# Editing a nanobody against a Paracoccaceae secreted protein

The starting design is a nanobody that rests its CDR2 and CDR3 loops, and part of its framework, against strands and loops of a secreted protein from Paracoccaceae.

Target: MRIAALIALVASPALGADDRPLSAEAFAALTTGRTITYSSGGIYYGTEQYLPGRRVIWTFGDYCQEGRWDARDDMICFTYEDDEAPSCWIFRRRADGLAAWDDDDPEGEPLVSTYQSRAPMACGPEVGV

Starting nanobody: QVQLQESGGGLVQAGGSLRLSCAGSGRFSDNIVIAWFRQAPGKEREFVSSILWGNGRKVYRDSVKGRFTIARDNAANAVYLQMNSLKPEDTAVYYCAARELDYLSYYWGQGTQVTVSS

Here is the predicted structure of the unmutated complex.
């Protein structure tokens, strides 16, 4: 005598990622007052301090440069002092931080945030870390 | 690890120009920073400019902005520092240095002397 227990398959909710690019307001809420480190492919890329008024301080680990960010369409664009052109990125929220794709390489390896704090950037006198 | 070969130093009058070159012995990786540092006698070595090889992102110390331009040349596997409007204060030994982004330390070229006379 076989008793087949009918387990009702509860359909999991559709797992469509509503993985939309971050708006300016959402990006500001997630970043302002933070110092965030980014990596690409598991390798350190750089660190950005996010200040009020969409101001930023960036380093590749050596010298710090000041800049600003603004939104353009679905991108966050960074302009640093003496840069020739903005650097634009599509930012998305992840469970454990942020991911960013270069607008010139949207299928490429993203930057992913790997660490954040409320501490100011350590920019040293002339040379970074 | 790629070896660095510097060239282009020399003596120049104030207001003049020089172009430094840093050639790699092999292909630079995309995540390498190529930087110029300088050291005047009795002073600490100081950062001048850098470029990230993979995407060409540039950094300048404040005192050289508008006068110095860093550039990469993929075909020549080299980085250049164009130094314009030179001042006696720019007199130093200029070092090319390279660092993978994931490392804390640079490895260094031999240095090239730049002397700016008044």
């Amino acid at each position: 005598m076989r008793i087949a227990a009918l387990i009702a398959l509860v359909a999991s909710p559709a797992l469509g990622a509503d993985d939309r690019p971050l708006s300016a307001e959402a990006f500001a809420a997630l970043t302002t007052g933070r110092t965030i480190t980014y990596s690409s492919g598991g390798i350190y890329y750089g660190t950005e301090q996010y200040l009020p008024g969409r101001r930023v301080i960036w380093t590749f680990g050596d010298y710090c440069q000041e800049g600003r960010w603004d939104a353009r369409d679905d991108m966050i664009c960074f302009t640093y002092e003496d840069d020739e052109a903005p650097s634009c990125w599509i930012f998305r929220r992840r469970a454990d931080g942020l991911a960013a794709w270069d607008d010139d390489d949207p299928e490429g390896e993203p930057l992913v945030s790997t660490y954040q704090s409320r501490a100011p950037m350590a920019c040293g006198p002339e040379v970074g870390v | 690890q790629v070896q660095l070969q510097e060239s282009g130093g020399g003596l120049v009058q104030a207001g003049g120009s020089l172009r430094l070159s840093c050639a790699g012995s092999g292909r630079f990786s995309d995540n390498i920073v190529i930087a110029w540092f300088r050291q005047a006698p009795g002073k600490e070595r100081e950062f001048v400019s850098s470029i990230l090889w993979g995407n060409g992102r540039k950094v300048y110390r404040d005192s050289v902005k508008g006068r110095f331009t860093i550039a990469r040349d993929n075909a020549a596997n080299a980085v250049y520092l164009q130094m314009n409007s030179l001042k006696p204060e720019d007199t130093a030994v200029y070092y090319c240095a390279a660092r993978e982004l994931d490392y804390l330390s640079y490895y260094w070229g031999q240095g090239t002397q730049v002397t700016v006379s008044s």

Numbering is sequential along each chain, not by an antibody scheme. The binder's L52 and L101 cover the target's aromatic Y45 and F60, while its R99 and Y106 hold target D62. All structures and changes in binding here are predicted, not measured. Each step edits the reference, the best design so far.

## D102P + Y106S

What do proline and serine do in CDR3? The variant is predicted to bind more weakly. Binder D102 lay against target I43 and hydrogen-bonded to the Y44 backbone, while Y106 bonded to target D62. Proline lacks the carboxylate and serine has little reach, so either may contribute.

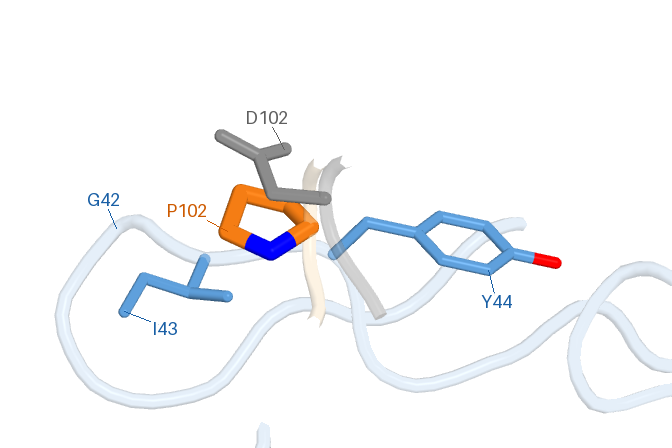
D102P is overlaid on the reference pose, with the old side chain gray, the new one orange, and target G42, I43 and Y44 blue. Each close-up shows one of several predicted models, with close polar atoms joined by dashes; a bond that most other predictions lack is treated as absent in the text.

## N55S + D102G

How do smaller residues fare in CDR2 and CDR3? They come out far behind in the prediction, with no reliable placement. Serine may fall short of binder N55's hydrogen bond to target Y45, and glycine removes the side chain that met target I43 and Y44.

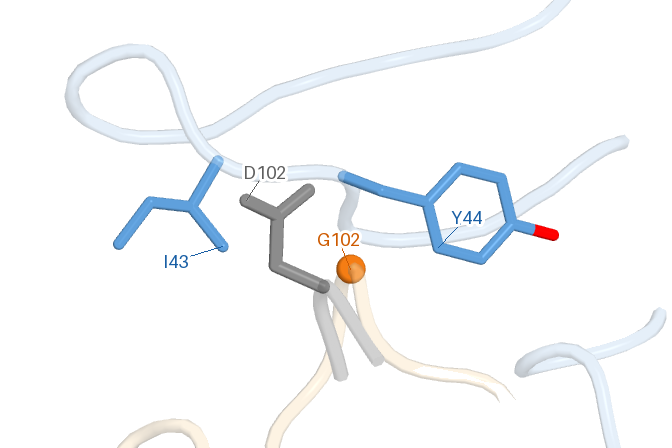
D102G appears beside target I43 and Y44.

## K58R + R99T

What if CDR2 gains an arginine and CDR3 gives one up? Binding is far less likely, by the model. Binder K58 paired with target E84, and R99 with target D62 and the F60 backbone. Arginine preserves the charge at 58, making threonine the likelier cause, though neither edit is tested alone.

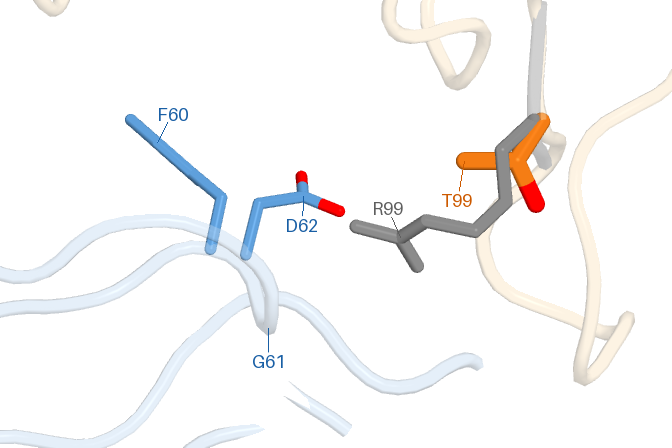
R99T is overlaid near target F60, G61 and D62.

## L52Q + L101F

Can glutamine and phenylalanine stand in for two leucines? The pair is predicted to destabilize the complex greatly. Both leucines pressed against target Y45 and F60. Glutamine may be too polar for those rings, and phenylalanine too bulky for the space.

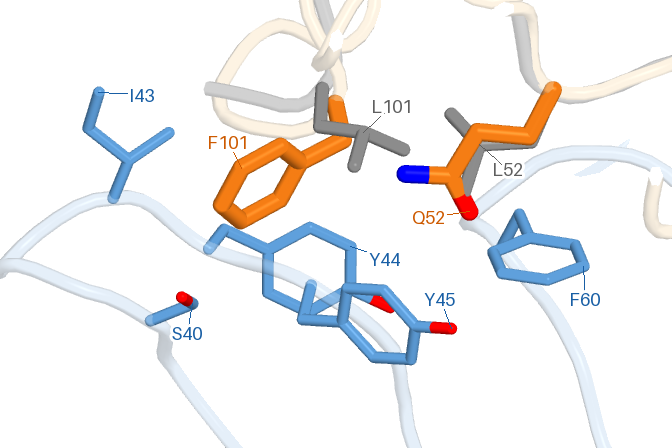
L52Q and L101F are overlaid by target Y44, Y45 and F60.

## V33R + L52W

What about larger side chains in CDR1 and CDR2? They are predicted to be strongly deleterious. Binder V33 only grazed target D62. Arginine could in principle pair with that acid, but it or tryptophan may crowd the patch around target F60 that L52 covered.

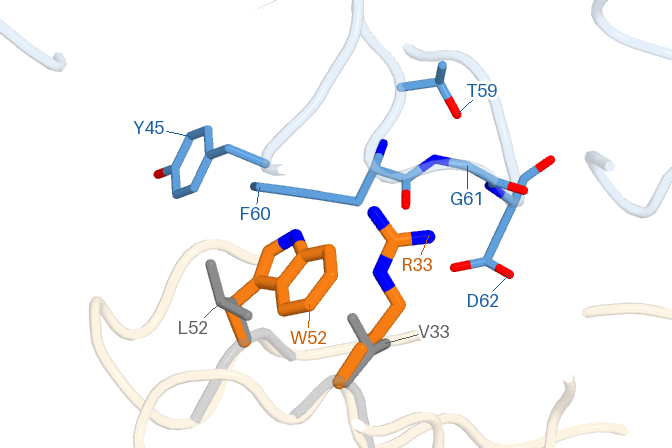
V33R and L52W are overlaid near target Y45, F60 and D62.

## R57Q + L104F

How does glutamine in CDR2 combine with phenylalanine in CDR3? The design is predicted to bind much more weakly. Binder R57 lay against target F60 and Y80, whereas L104 had no lasting partner. Arginine's flat, charged tip suits aromatic rings, so its removal is the more plausible cause.

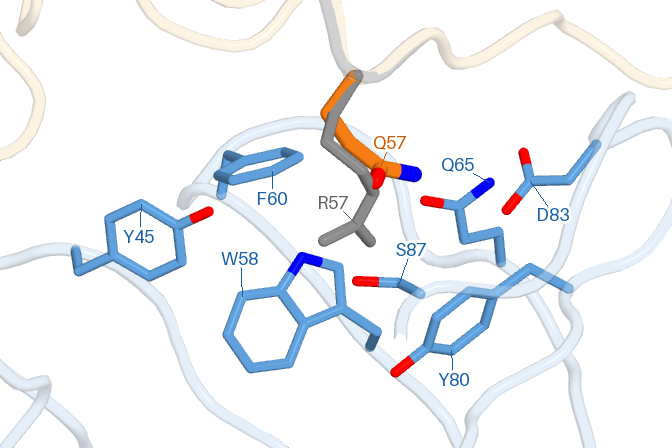
R57Q is overlaid among target W58, F60, Q65 and Y80.

## N31I + L101I

What happens with isoleucine in both CDR1 and CDR3? The variant comes out far behind in the prediction. Binder N31 merely brushed target I43, but L101 nestled among target Y44, Y45 and F60. Isoleucine is similarly hydrophobic but branches nearer the backbone, so shape may matter there.

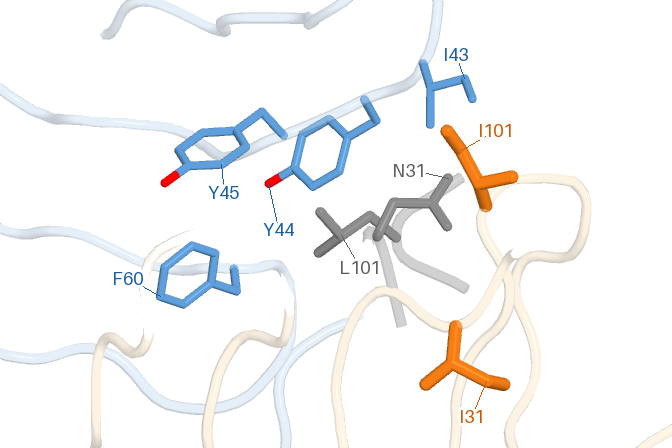
N31I and L101I are overlaid beside target I43, Y44, Y45 and F60.

## K58T + D102G

What follows from replacing two opposite charges with small neutral residues? The complex is predicted to be much less stable. Threonine could keep binder K58's backbone hydrogen bond to target Q65, but not its salt bridge to target E84. Glycine again strips away the side chain facing target I43, so the two effects cannot be separated.

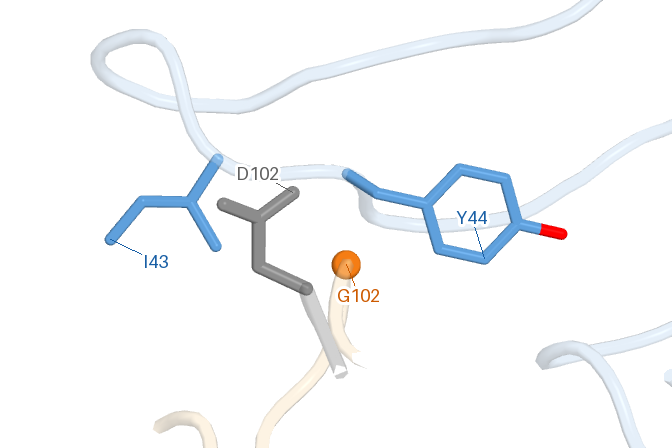
D102G is overlaid next to target I43 and Y44.

## R57K + D102R

How do lysine in CDR2 and a charge reversal in CDR3 fare? The model finds binding far less likely. Lysine keeps the charge of binder R57 without its flat surface for target F60 and Y80. Arginine at 102 probably cannot reproduce aspartate's bond to the target Y44 backbone.

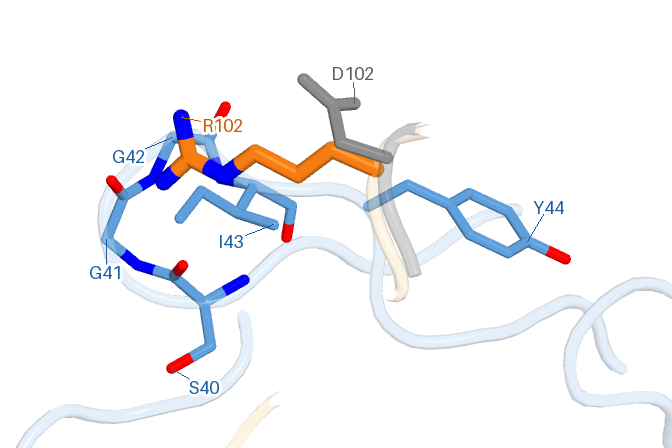
D102R is overlaid along target S40 through Y44.

## I32F + L104E

What do an aromatic ring in CDR1 and an acid in CDR3 bring? The design is predicted to bind more tightly and becomes the reference. Neither position holds a steady target contact before or after, so direct contacts do not explain the gain. An effect on loop shape is possible.

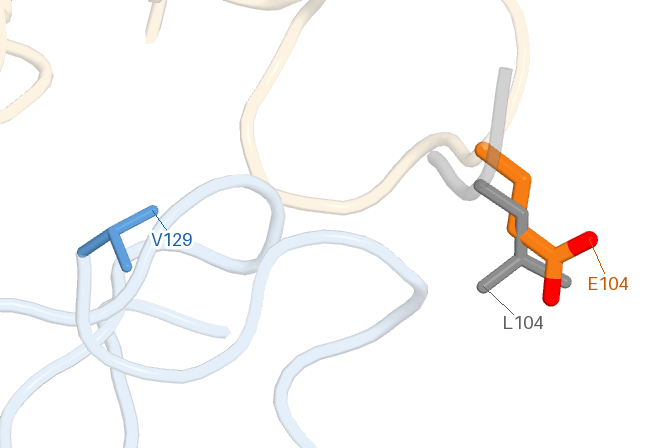
L104E is shown with target V129.

## N31T + L101F

How does this reference take threonine in CDR1 and phenylalanine in CDR3? The edits are predicted to be strongly deleterious. In the reference, binder N31 now sits against target I43, and L101 still meets the target's aromatic patch. Both variants carrying L101F lack a dependable placement, suggesting that the ring fits poorly.

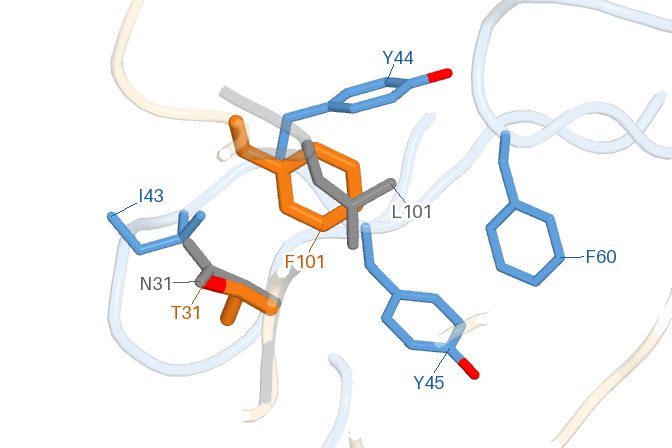
N31T and L101F are overlaid by target I43, Y44, Y45 and F60.

## K58Y + L101Q

What about tyrosine in CDR2 with glutamine in CDR3? Predicted binding is much weaker. Binder K58 reached target Q65 through a backbone hydrogen bond, which tyrosine might retain. Glutamine puts a polar amide where L101 met target Y44, Y45 and F60, probably a poor exchange.

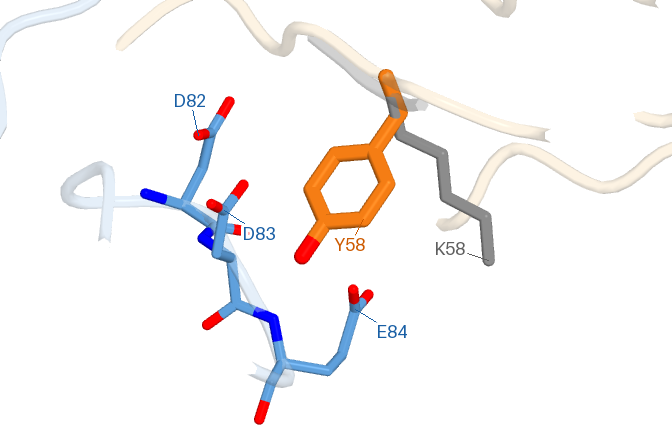
K58Y is overlaid near target D82, D83 and E84.

## R99L + L101Y

What do leucine and tyrosine do together in CDR3? They come out behind in the prediction, and the nanobody sits differently. Binder R99's bonds to target D62 and F60 are gone, and L99 only skims target G61 and G124. Y101 still meets target Y44 but trades Y45 and F60 for neighbors including T47, M121 and A122, whose backbone it hydrogen-bonds. These new contacts apparently do not compensate.

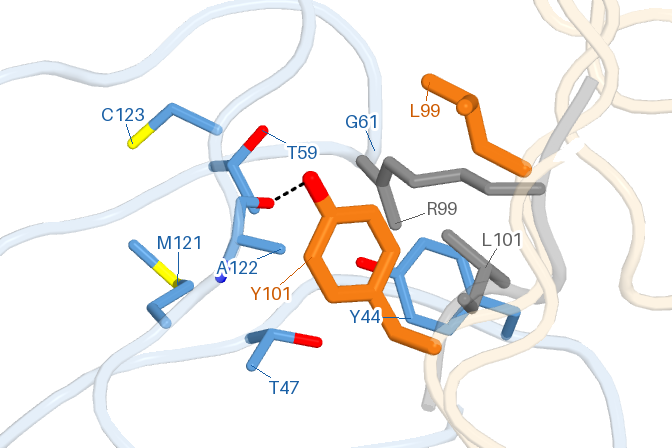
R99L and L101Y appear near target Y44, T47, G61 and A122, with the old binder laid onto the new pose.

## Y103E + E104Q

What if the CDR3 glutamate moves back one position, leaving glutamine behind? The change is predicted to be beneficial and joins I32F in the reference. Neither position engages the target steadily before or after, and binder L101 and D102 even lose their contacts with target Y44. The contacts leave this gain unexplained.

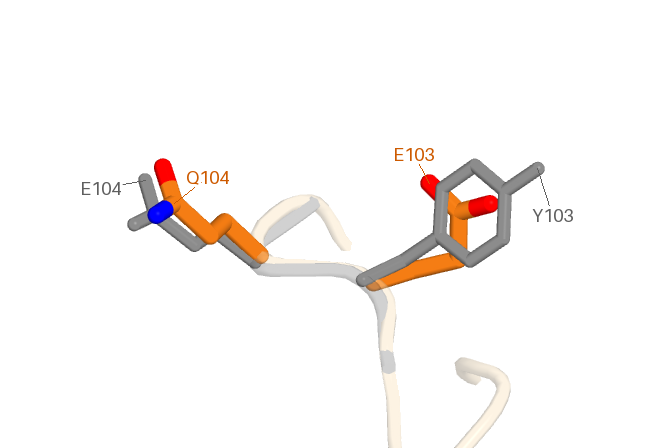
Y103E and E104Q are shown with no target residue close enough to draw.

## V33L + G54K

How do leucine in CDR1 and lysine in CDR2 fare? They are predicted to stabilize the complex and are kept. Where binder V33 grazed target D62, L33 rests on target F60, plausibly extending the hydrophobic cover. G54 had no steady partner, while K54 lightly touches target S40, D105 and E109, an acidic area that may suit its charge. Binder K58 also settles against target E84. Either edit, or both, could supply the gain.

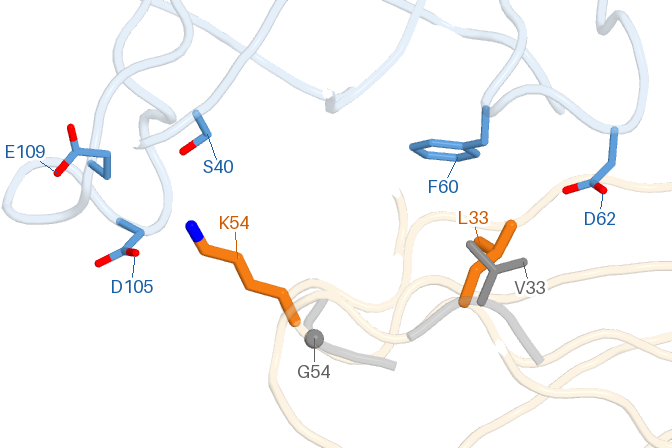
V33L and G54K appear with target S40, F60, D62, D105 and E109.

## The design with I32F + V33L + G54K + Y103E + L104Q

The best design overall comes out far ahead of the start in the prediction, and its interface is modelled with confidence.

Final nanobody: QVQLQESGGGLVQAGGSLRLSCAGSGRFSDNFLIAWFRQAPGKEREFVSSILWKNGRKVYRDSVKGRFTIARDNAANAVYLQMNSLKPEDTAVYYCAARELDEQSYYWGQGTQVTVSS

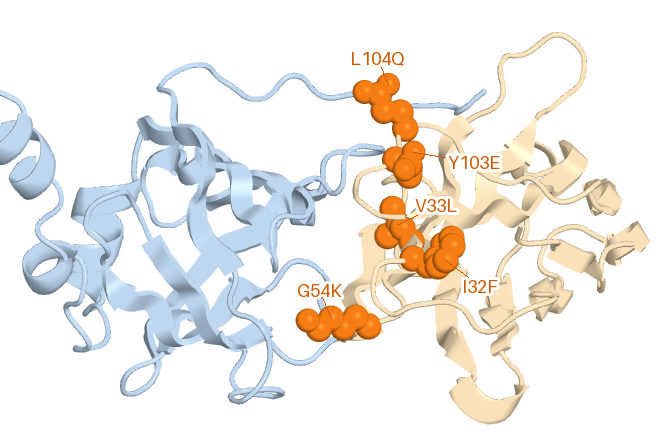
The whole complex shows the target in pale blue, the binder in pale orange, and side chains changed from the start as orange spheres.

Because the edits came in pairs, preferences at single positions are inferences. The predictions favor leucines at binder 52 and 101 over target Y45 and F60, with another at 33 beside F60. Around that core, they favor binder R57 against the target's aromatic rings, R99 and Y106 at target D62, N55 at target Y45, K58 by target E84, and D102 beside target I43. The binder's unedited F47, V59, R61 and D62 support the interface around target Y63.

The predictions disfavor variants that put polar, aromatic or differently branched residues in place of the central leucines, or that remove the surrounding salt bridges and hydrogen-bonding side chains. They favor keeping that core and editing positions that start with little or no target contact, such as binder 32, 33, 54, 103 and 104.